# Designing a minibinder against a Streptococcus phage protein

The target is a phage protein from Streptococcus, possibly a single domain of it.

Target sequence: MTLEIIRTTKLEGHLKVGEETVKVMVAEFDANGRAHRNEWINNDELYNANRKEMRKQERAFQNKVFEIEDEILASLPAADESAED

The starting design is a 93-residue minibinder: SLSAYEEKLKKAPPITIKLSDDVIAIVLFDEEDGKGIFDWEIKTKNFTGYIILDVDLNVKGLFVLGNLSVDLLKPYIDQAKAISKSLIEKYKQ

Folding the sequences together gives this model.
């Protein structure tokens, strides 16, 4: 009999204009650090009126996703070859 | 800090470009960490992806929404570079 424990990480970004959530971005990380992304826009007009700032925040979110992938990969058990950092 | 042409590009609104009958791109210029970048969104029927170029036209980032390969962006990289070069030349006068 064995116990297998699986931990997952989820990152969620909400882009708001005032109190209105205009876009939601989700990243769910599996045990190997691979991110599975999904997103949706709740208000196309507000998104397009603010596209440059929206894209800037989306790039920041993607950079955070890459950081977390790297952190998970660096924390994997020593059974993986050449792990460092 | 940005050069004069980069400041002009930063003030320009996003540009929508029809790359083919089924492919639309939206390109904008922005500043990250004191350096200019082109942010390219490639929209097709099958995927949405992004190409980030610096002002020397080096690829700084590739991303495709969902669990899809960034290889899907390969057909568009050279075109994004060429159009970005043309934008640079236009704004340098």
């Amino acid at each position: 009999m064995t116990l297998e424990i699986i931990r997952t990480t989820k990152l969620e970004g909400h882009l708001k204009v005032g109190e209105e959530t205009v876009k939601v971005m989700v990243a769910e990380f599996d045990a190997n650090g691979r991110a599975h992304r999904n997103e949706w826009i709740n208000n196309d007009e507000l998104y397009n009126a603010n596209r440059k700032e929206m894209r800037k925040q989306e790039r920041a979110f993607q950079n955070k996703v890459f950081e977390i992938e790297d952190e998970i990969l660096a924390s994997l058990p020593a059974a993986d070859e050449s792990a460092e950092d | 800090s940005l050069s004069a042409y980069e400041e002009k590009l930063k003030k320009a609104p996003p540009i929508t470009i029809k790359l083919s009958d089924d492919v639309i791109a939206i390109v904008l210029f922005d500043e990250e960490d004191g350096k200019g970048i082109f942010d390219w969104e490639i929209k097709t029927k099958n995927f949405t992806g992004y190409i980030i170029l610096d002002v020397d036209l080096n690829v700084k980032g590739l991303f495709v929404l969902g669990n899809l390969s960034v290889d899907l962006l390969k057909p568009y990289i050279d075109q994004a570079k060429a159009i970005s070069k043309s934008l640079i030349e236009k704004y340098k006068q």

The target's site has two parts. Its helical part is rich in positive charge and presents Arg51, Lys52, Arg55, Lys56, Glu58, Arg59 and Gln62. Its strands contribute Lys23, Ala35, His36, Arg37 and Glu39.

Each mutant is made from, and compared with, the best design so far, called the current lead. All structures and binding changes come from a prediction model's assessment of each interface, not from measurement.

## 1. p.Leu9Val

By the model, p.Leu9Val makes the starting design less likely to bind and is dropped. Either side chain, in the binder's first helix, only grazes target Lys52. However, binder Ala12 loses its backbone hydrogen bond to that lysine, so the β-branched valine may shift the adjoining loop.

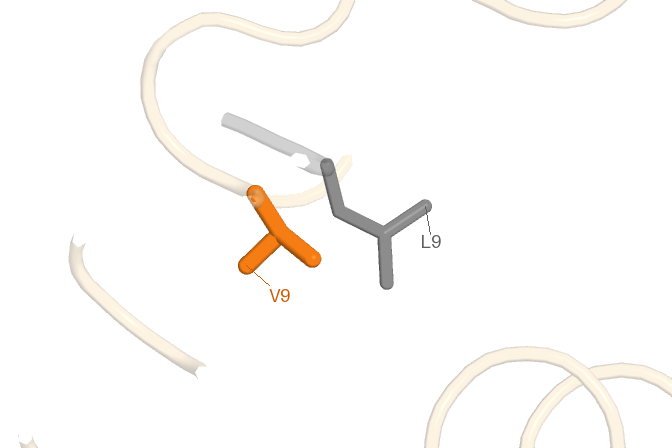
The p.Leu9Val edit, old side chain gray and new orange; target residues, blue in close-ups, are too distant to appear here. Dashes in these pictures mark polar contacts in a single prediction; the text follows the consensus of the predictions, so the two can differ.

## 2. p.Ala12Tyr

With p.Ala12Tyr, predicted binding becomes far less likely. The binder's loop alanine hydrogen-bonds through its backbone to target Lys52, whereas the mutant cannot be placed reliably on the target. Such a close approach may leave no room for a ring.

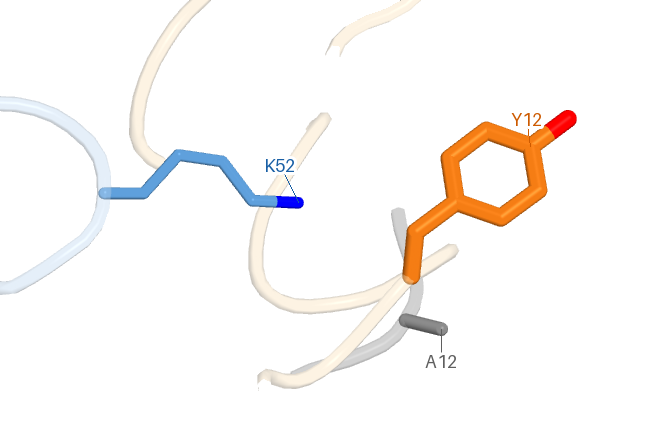
The p.Ala12Tyr mutant laid onto the current lead's pose, beside target Lys52.

## 3. p.Glu41Trp

The model rates p.Glu41Trp much less likely to bind. Glu41, on the binder's third strand, forms a salt bridge with target Arg51; with tryptophan, no convincing complex emerges. Lost charge, added bulk or both could be responsible.

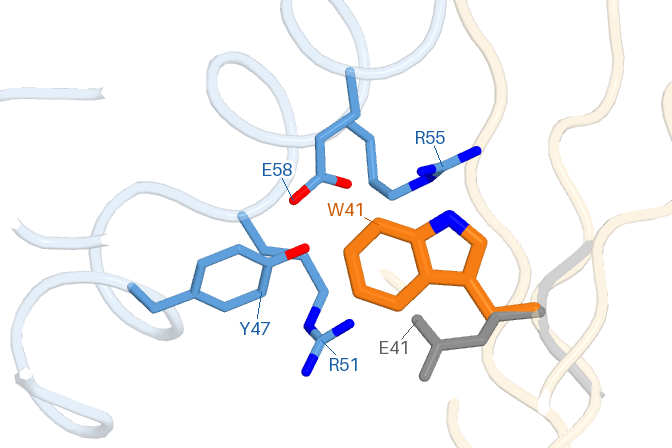
The p.Glu41Trp mutant superimposed on the current lead, with target Tyr47, Arg51, Arg55 and Glu58.

## 4. p.Asp30Ser/p.Leu65Gln

The double mutant p.Asp30Ser/p.Leu65Gln is more likely to bind, by the model, and becomes the current lead. On the binder's second strand, position 30 trades a salt bridge with target Arg59 for a hydrogen bond. In a binder loop, Gln65 keeps leucine's contact with target Glu39 and adds a hydrogen bond, as an amide can.

Binder Pro14 also gains contact with target Lys52, and binder Leu28 with target Arg51. This comparison cannot divide the credit between the edits.

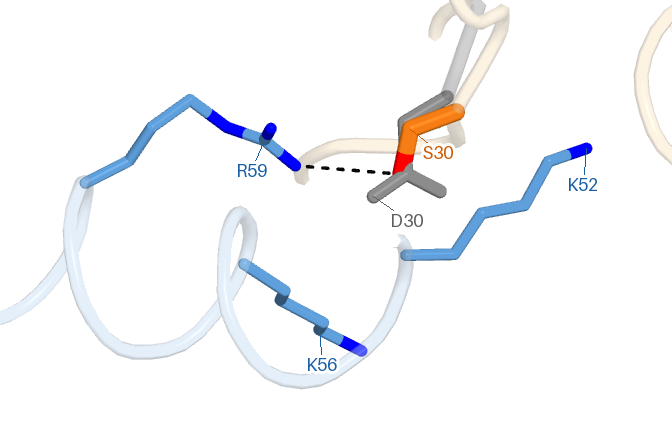
The p.Asp30Ser edit with target Lys52, Lys56 and Arg59.

## 5. p.Ser69Asn

The edit p.Ser69Asn leaves the modelled chance of binding about the same and is not kept. Neither residue at this binder loop position touches the target consistently, which probably explains the indifference.

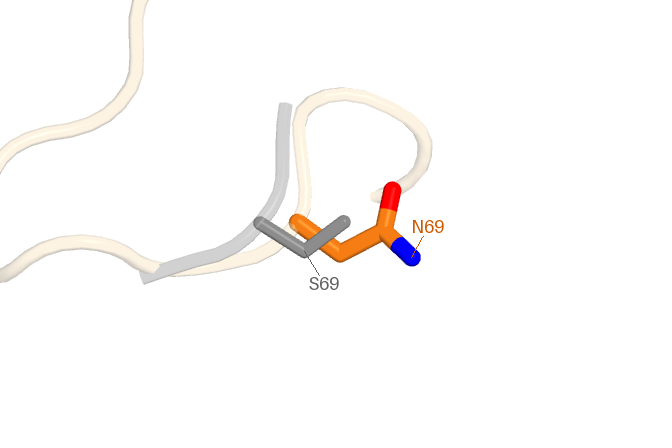
The p.Ser69Asn edit, with no target residue near enough to draw.

## 6. p.Leu28Thr

Binding is predicted to be far less likely with p.Leu28Thr. From the binder's second strand, Leu28 rests against target Arg51, Lys52 and Arg55. Threonine reaches only Lys52, and binder Pro14 loses its contact with that lysine. Arginine and lysine have hydrocarbon stems beneath their charged tips, which a leucine plausibly covers better than a short, polar threonine.

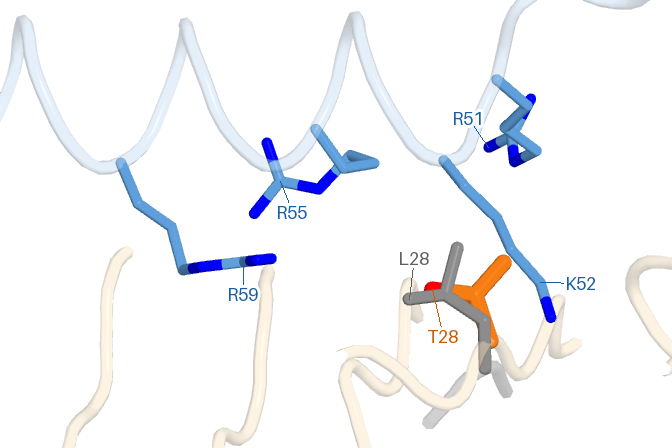
The p.Leu28Thr edit facing target Arg51, Lys52, Arg55 and Arg59.

## 7. p.Leu28Arg

The p.Leu28Arg mutant is much less likely to bind, according to the model. Leucine's packing gives way to an uncertain binding arrangement. Arginine has ample length, but its charge would presumably be repelled by target Arg51, Lys52 and Arg55.

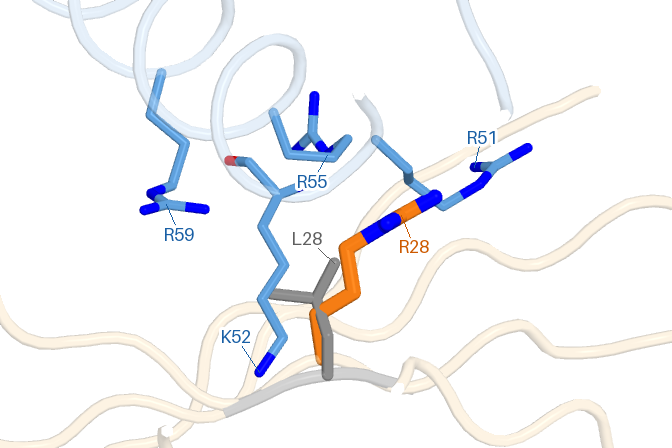
The p.Leu28Arg mutant overlaid on the current lead's pose, with target Arg51, Lys52, Arg55 and Arg59.

## 8. p.Tyr50Leu

For p.Tyr50Leu, the model finds binding far less likely. Tyr50, on the binder's fourth strand, lies against target Arg55, while the leucine mutant finds no dependable placement. An aromatic ring can interact favorably with arginine's flat, charged end, and hydrophobicity alone may not replace that.

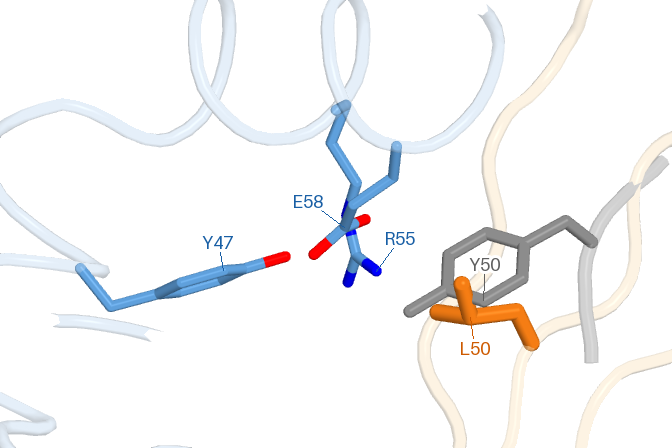
The p.Tyr50Leu edit near target Tyr47, Arg55 and Glu58.

## 9. p.Phe63Arg

With p.Phe63Arg, the design is predicted to be more likely to bind and takes over as the current lead. Phe63, on the binder's fifth strand, leans on target Gln62. Arginine hydrogen-bonds to that glutamine and forms a salt bridge with target Glu39.

These gains apparently outweigh the nearby positive charge of target Arg37 and the lost packing of binder Asp39 and Ile52 against target Arg55 and Arg59, respectively. Even a mostly basic site can offer arginine a local partner.

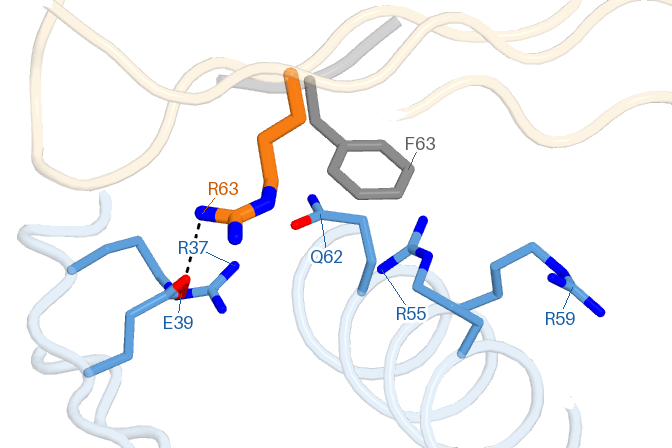
The p.Phe63Arg edit among target Arg37, Glu39, Arg55, Arg59 and Gln62.

## 10. p.Gln65Arg

The model judges p.Gln65Arg about as likely to bind as the current lead, so Gln65 stays. The binder loop's hydrogen bond to target Glu39 becomes a salt bridge, and binder Asp39 regains packing against target Arg55. The new charge also sits near target Lys23, and repulsion may cancel the benefit.

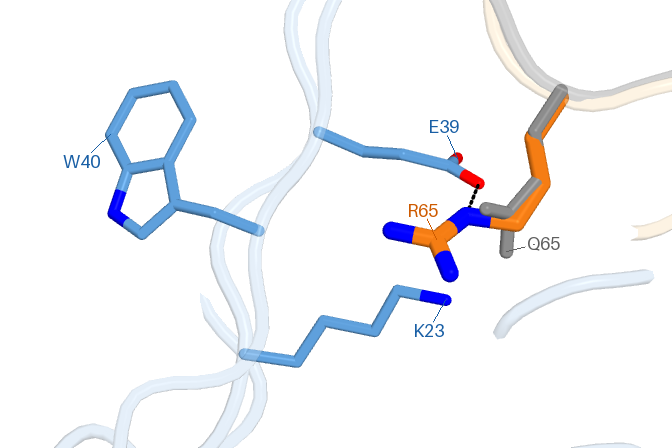
The p.Gln65Arg edit with target Lys23, Glu39 and Trp40.

## 11. p.Ser30Asp

The reversion p.Ser30Asp makes binding more likely in the model and is carried forward. Where serine hydrogen-bonds to target Arg59, aspartate forms salt bridges with target Lys56 and Arg59 and touches Lys52. Binder Glu31 adds a backbone hydrogen bond to target Lys56, and binder Asp39 again nestles against target Arg55.

An acid seems to suit this basic patch. That suggests Gln65 drove the gain in mutant 4, although the arrival of binder Arg63 has since changed the context.

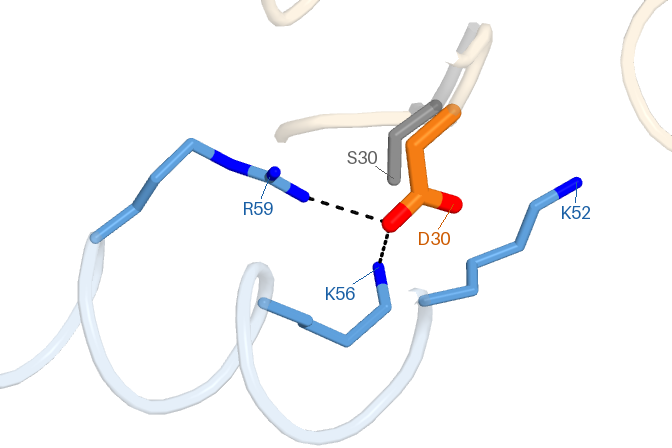
The p.Ser30Asp edit beside target Lys52, Lys56 and Arg59.

## 12. p.Asp39Trp

By the model, p.Asp39Trp is far less likely to bind. Asp39, on the binder's third strand, forms salt bridges with target Arg55 and Arg59; the mutant yields no trustworthy complex. Tryptophan cannot make those charge pairs and may also crowd the interface.

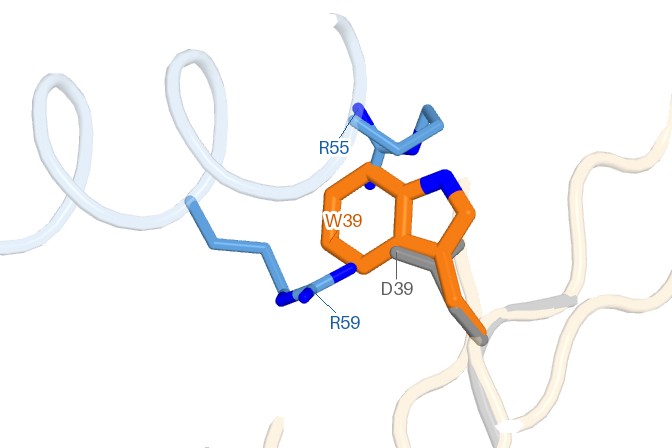
The p.Asp39Trp mutant laid onto the current lead's pose, with target Arg55 and Arg59.

## 13. p.Glu32Ala

The predicted likelihood of binding hardly moves with p.Glu32Ala, and the current lead stands. Glu32, on the binder's second strand, forms a salt bridge with target Arg59, while alanine makes no lasting contact. The bridge may be dispensable because binder Asp30 and Asp39 already engage that arginine.

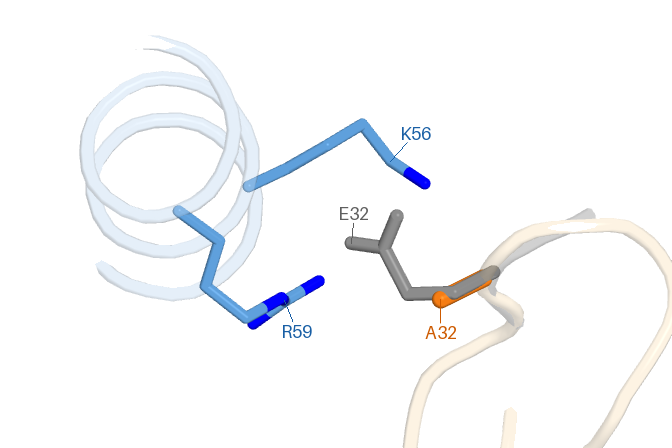
The p.Glu32Ala edit near target Lys56 and Arg59.

## 14. p.Glu32Asp

The p.Glu32Asp mutant is computed to be about equally likely to bind and is not adopted. Aspartate keeps the bridge to target Arg59 and adds one to Lys56, while binder Arg63 gains packing against target Arg37. Together with the alanine result, this suggests that charge pairs from position 32 add little.

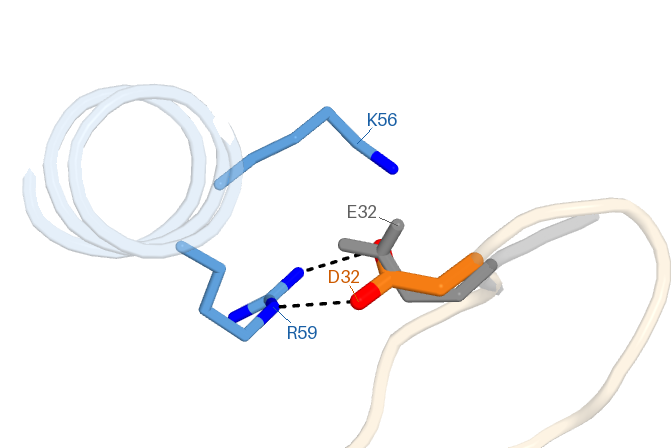
The p.Glu32Asp edit facing target Lys56 and Arg59.

## 15. p.Asn67Trp

The edit p.Asn67Trp leaves the design less likely to bind, by the model. The binder's loop asparagine touches target His36 and hydrogen-bonds to the backbone of target Arg37. Tryptophan retains only the histidine contact. Elsewhere, binder Asp30 gains packing against target Arg59, but binder Arg63 approaches the like-charged target Arg55. The lost bond and this repulsion may both contribute.

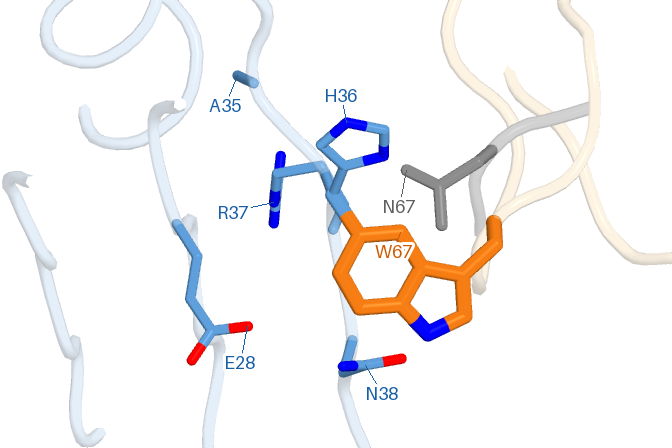
The p.Asn67Trp edit with target Glu28, Ala35, His36, Arg37 and Asn38.

## 16. p.Phe29Tyr

Modelled binding is about as likely with p.Phe29Tyr as without, so Phe29 remains. This residue on the binder's second strand hydrogen-bonds to target Lys52 through its backbone, which tyrosine also does. Binder Ala12 loses its bond to that lysine at no evident cost, so the same loss may not fully explain mutant 1.

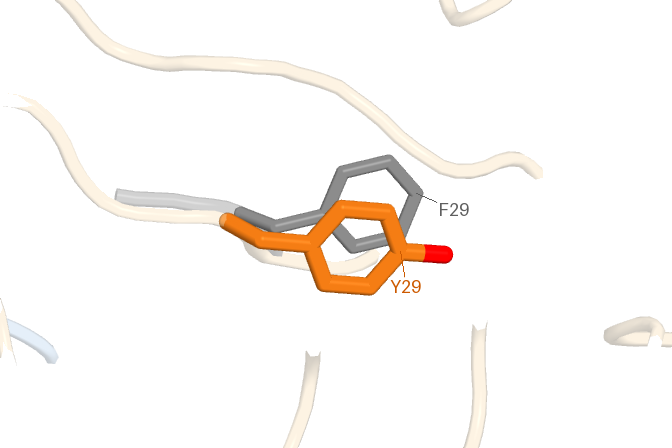
The p.Phe29Tyr edit, with no target residue within drawing distance.

## 17. p.Leu28Asp/p.Arg63Asp

The model finds p.Leu28Asp/p.Arg63Asp less likely to bind, and neither edit is kept. Binder Asp28 replaces leucine's broad packing with a salt bridge to target Lys52. Binder Asp63 pairs with target Arg37 and still touches Gln62, but loses the bonds to target Glu39 and Gln62.

Binder Ala12 also loses its hydrogen bond, and binder Pro14 and Asp39 their packing against target Arg51 and Arg55, respectively. The new charge pairs seem not to repay these losses, though neither edit can be blamed alone.

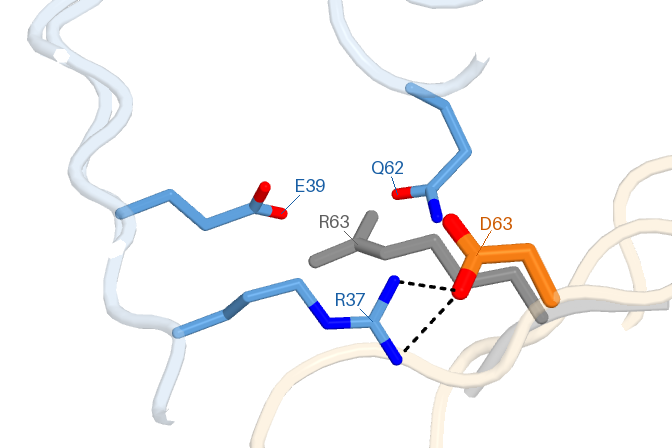
The p.Arg63Asp edit beside target Arg37, Glu39 and Gln62.

## The best design and what the target wants

The best design overall is mutant 11: SLSAYEEKLKKAPPITIKLSDDVIAIVLFDEEDGKGIFDWEIKTKNFTGYIILDVDLNVKGLRVQGNLSVDLLKPYIDQAKAISKSLIEKYKQ

It differs from the start by p.Phe63Arg/p.Leu65Gln, position 30 having returned to aspartate. By the model, it is far more likely to bind than the starting design, and its interface is confidently predicted.

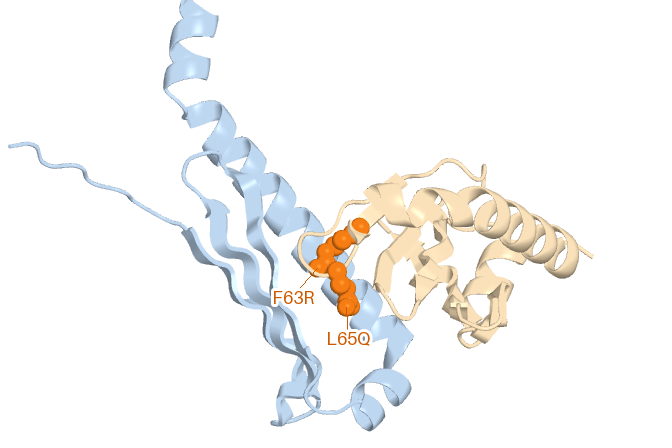
The final complex, target pale blue and binder pale orange, with side chains that differ from the start as orange spheres.

Against the target's basic helical surface, the predictions favor acids at binder positions 30, 39 and 41, together with hydrophobic packing from Leu28 and an aromatic ring at Tyr50. Near target Lys52, they favor keeping binder Leu9 and a small residue at position 12.

Toward the target's strands, they favor polar binder side chains with specific partners: Arg63 and probably Gln65 for target Glu39, and Asn67 for the backbone of target Arg37. Binder positions 29, 32 and 69 tolerate the edits tried, without predicted gain.

The predictions argue against bulky rings at binder positions 12, 39, 41 and 67, and against polar or charged replacements for Leu28. They favor matching charge locally while preserving the packing against the target's arginines and lysines.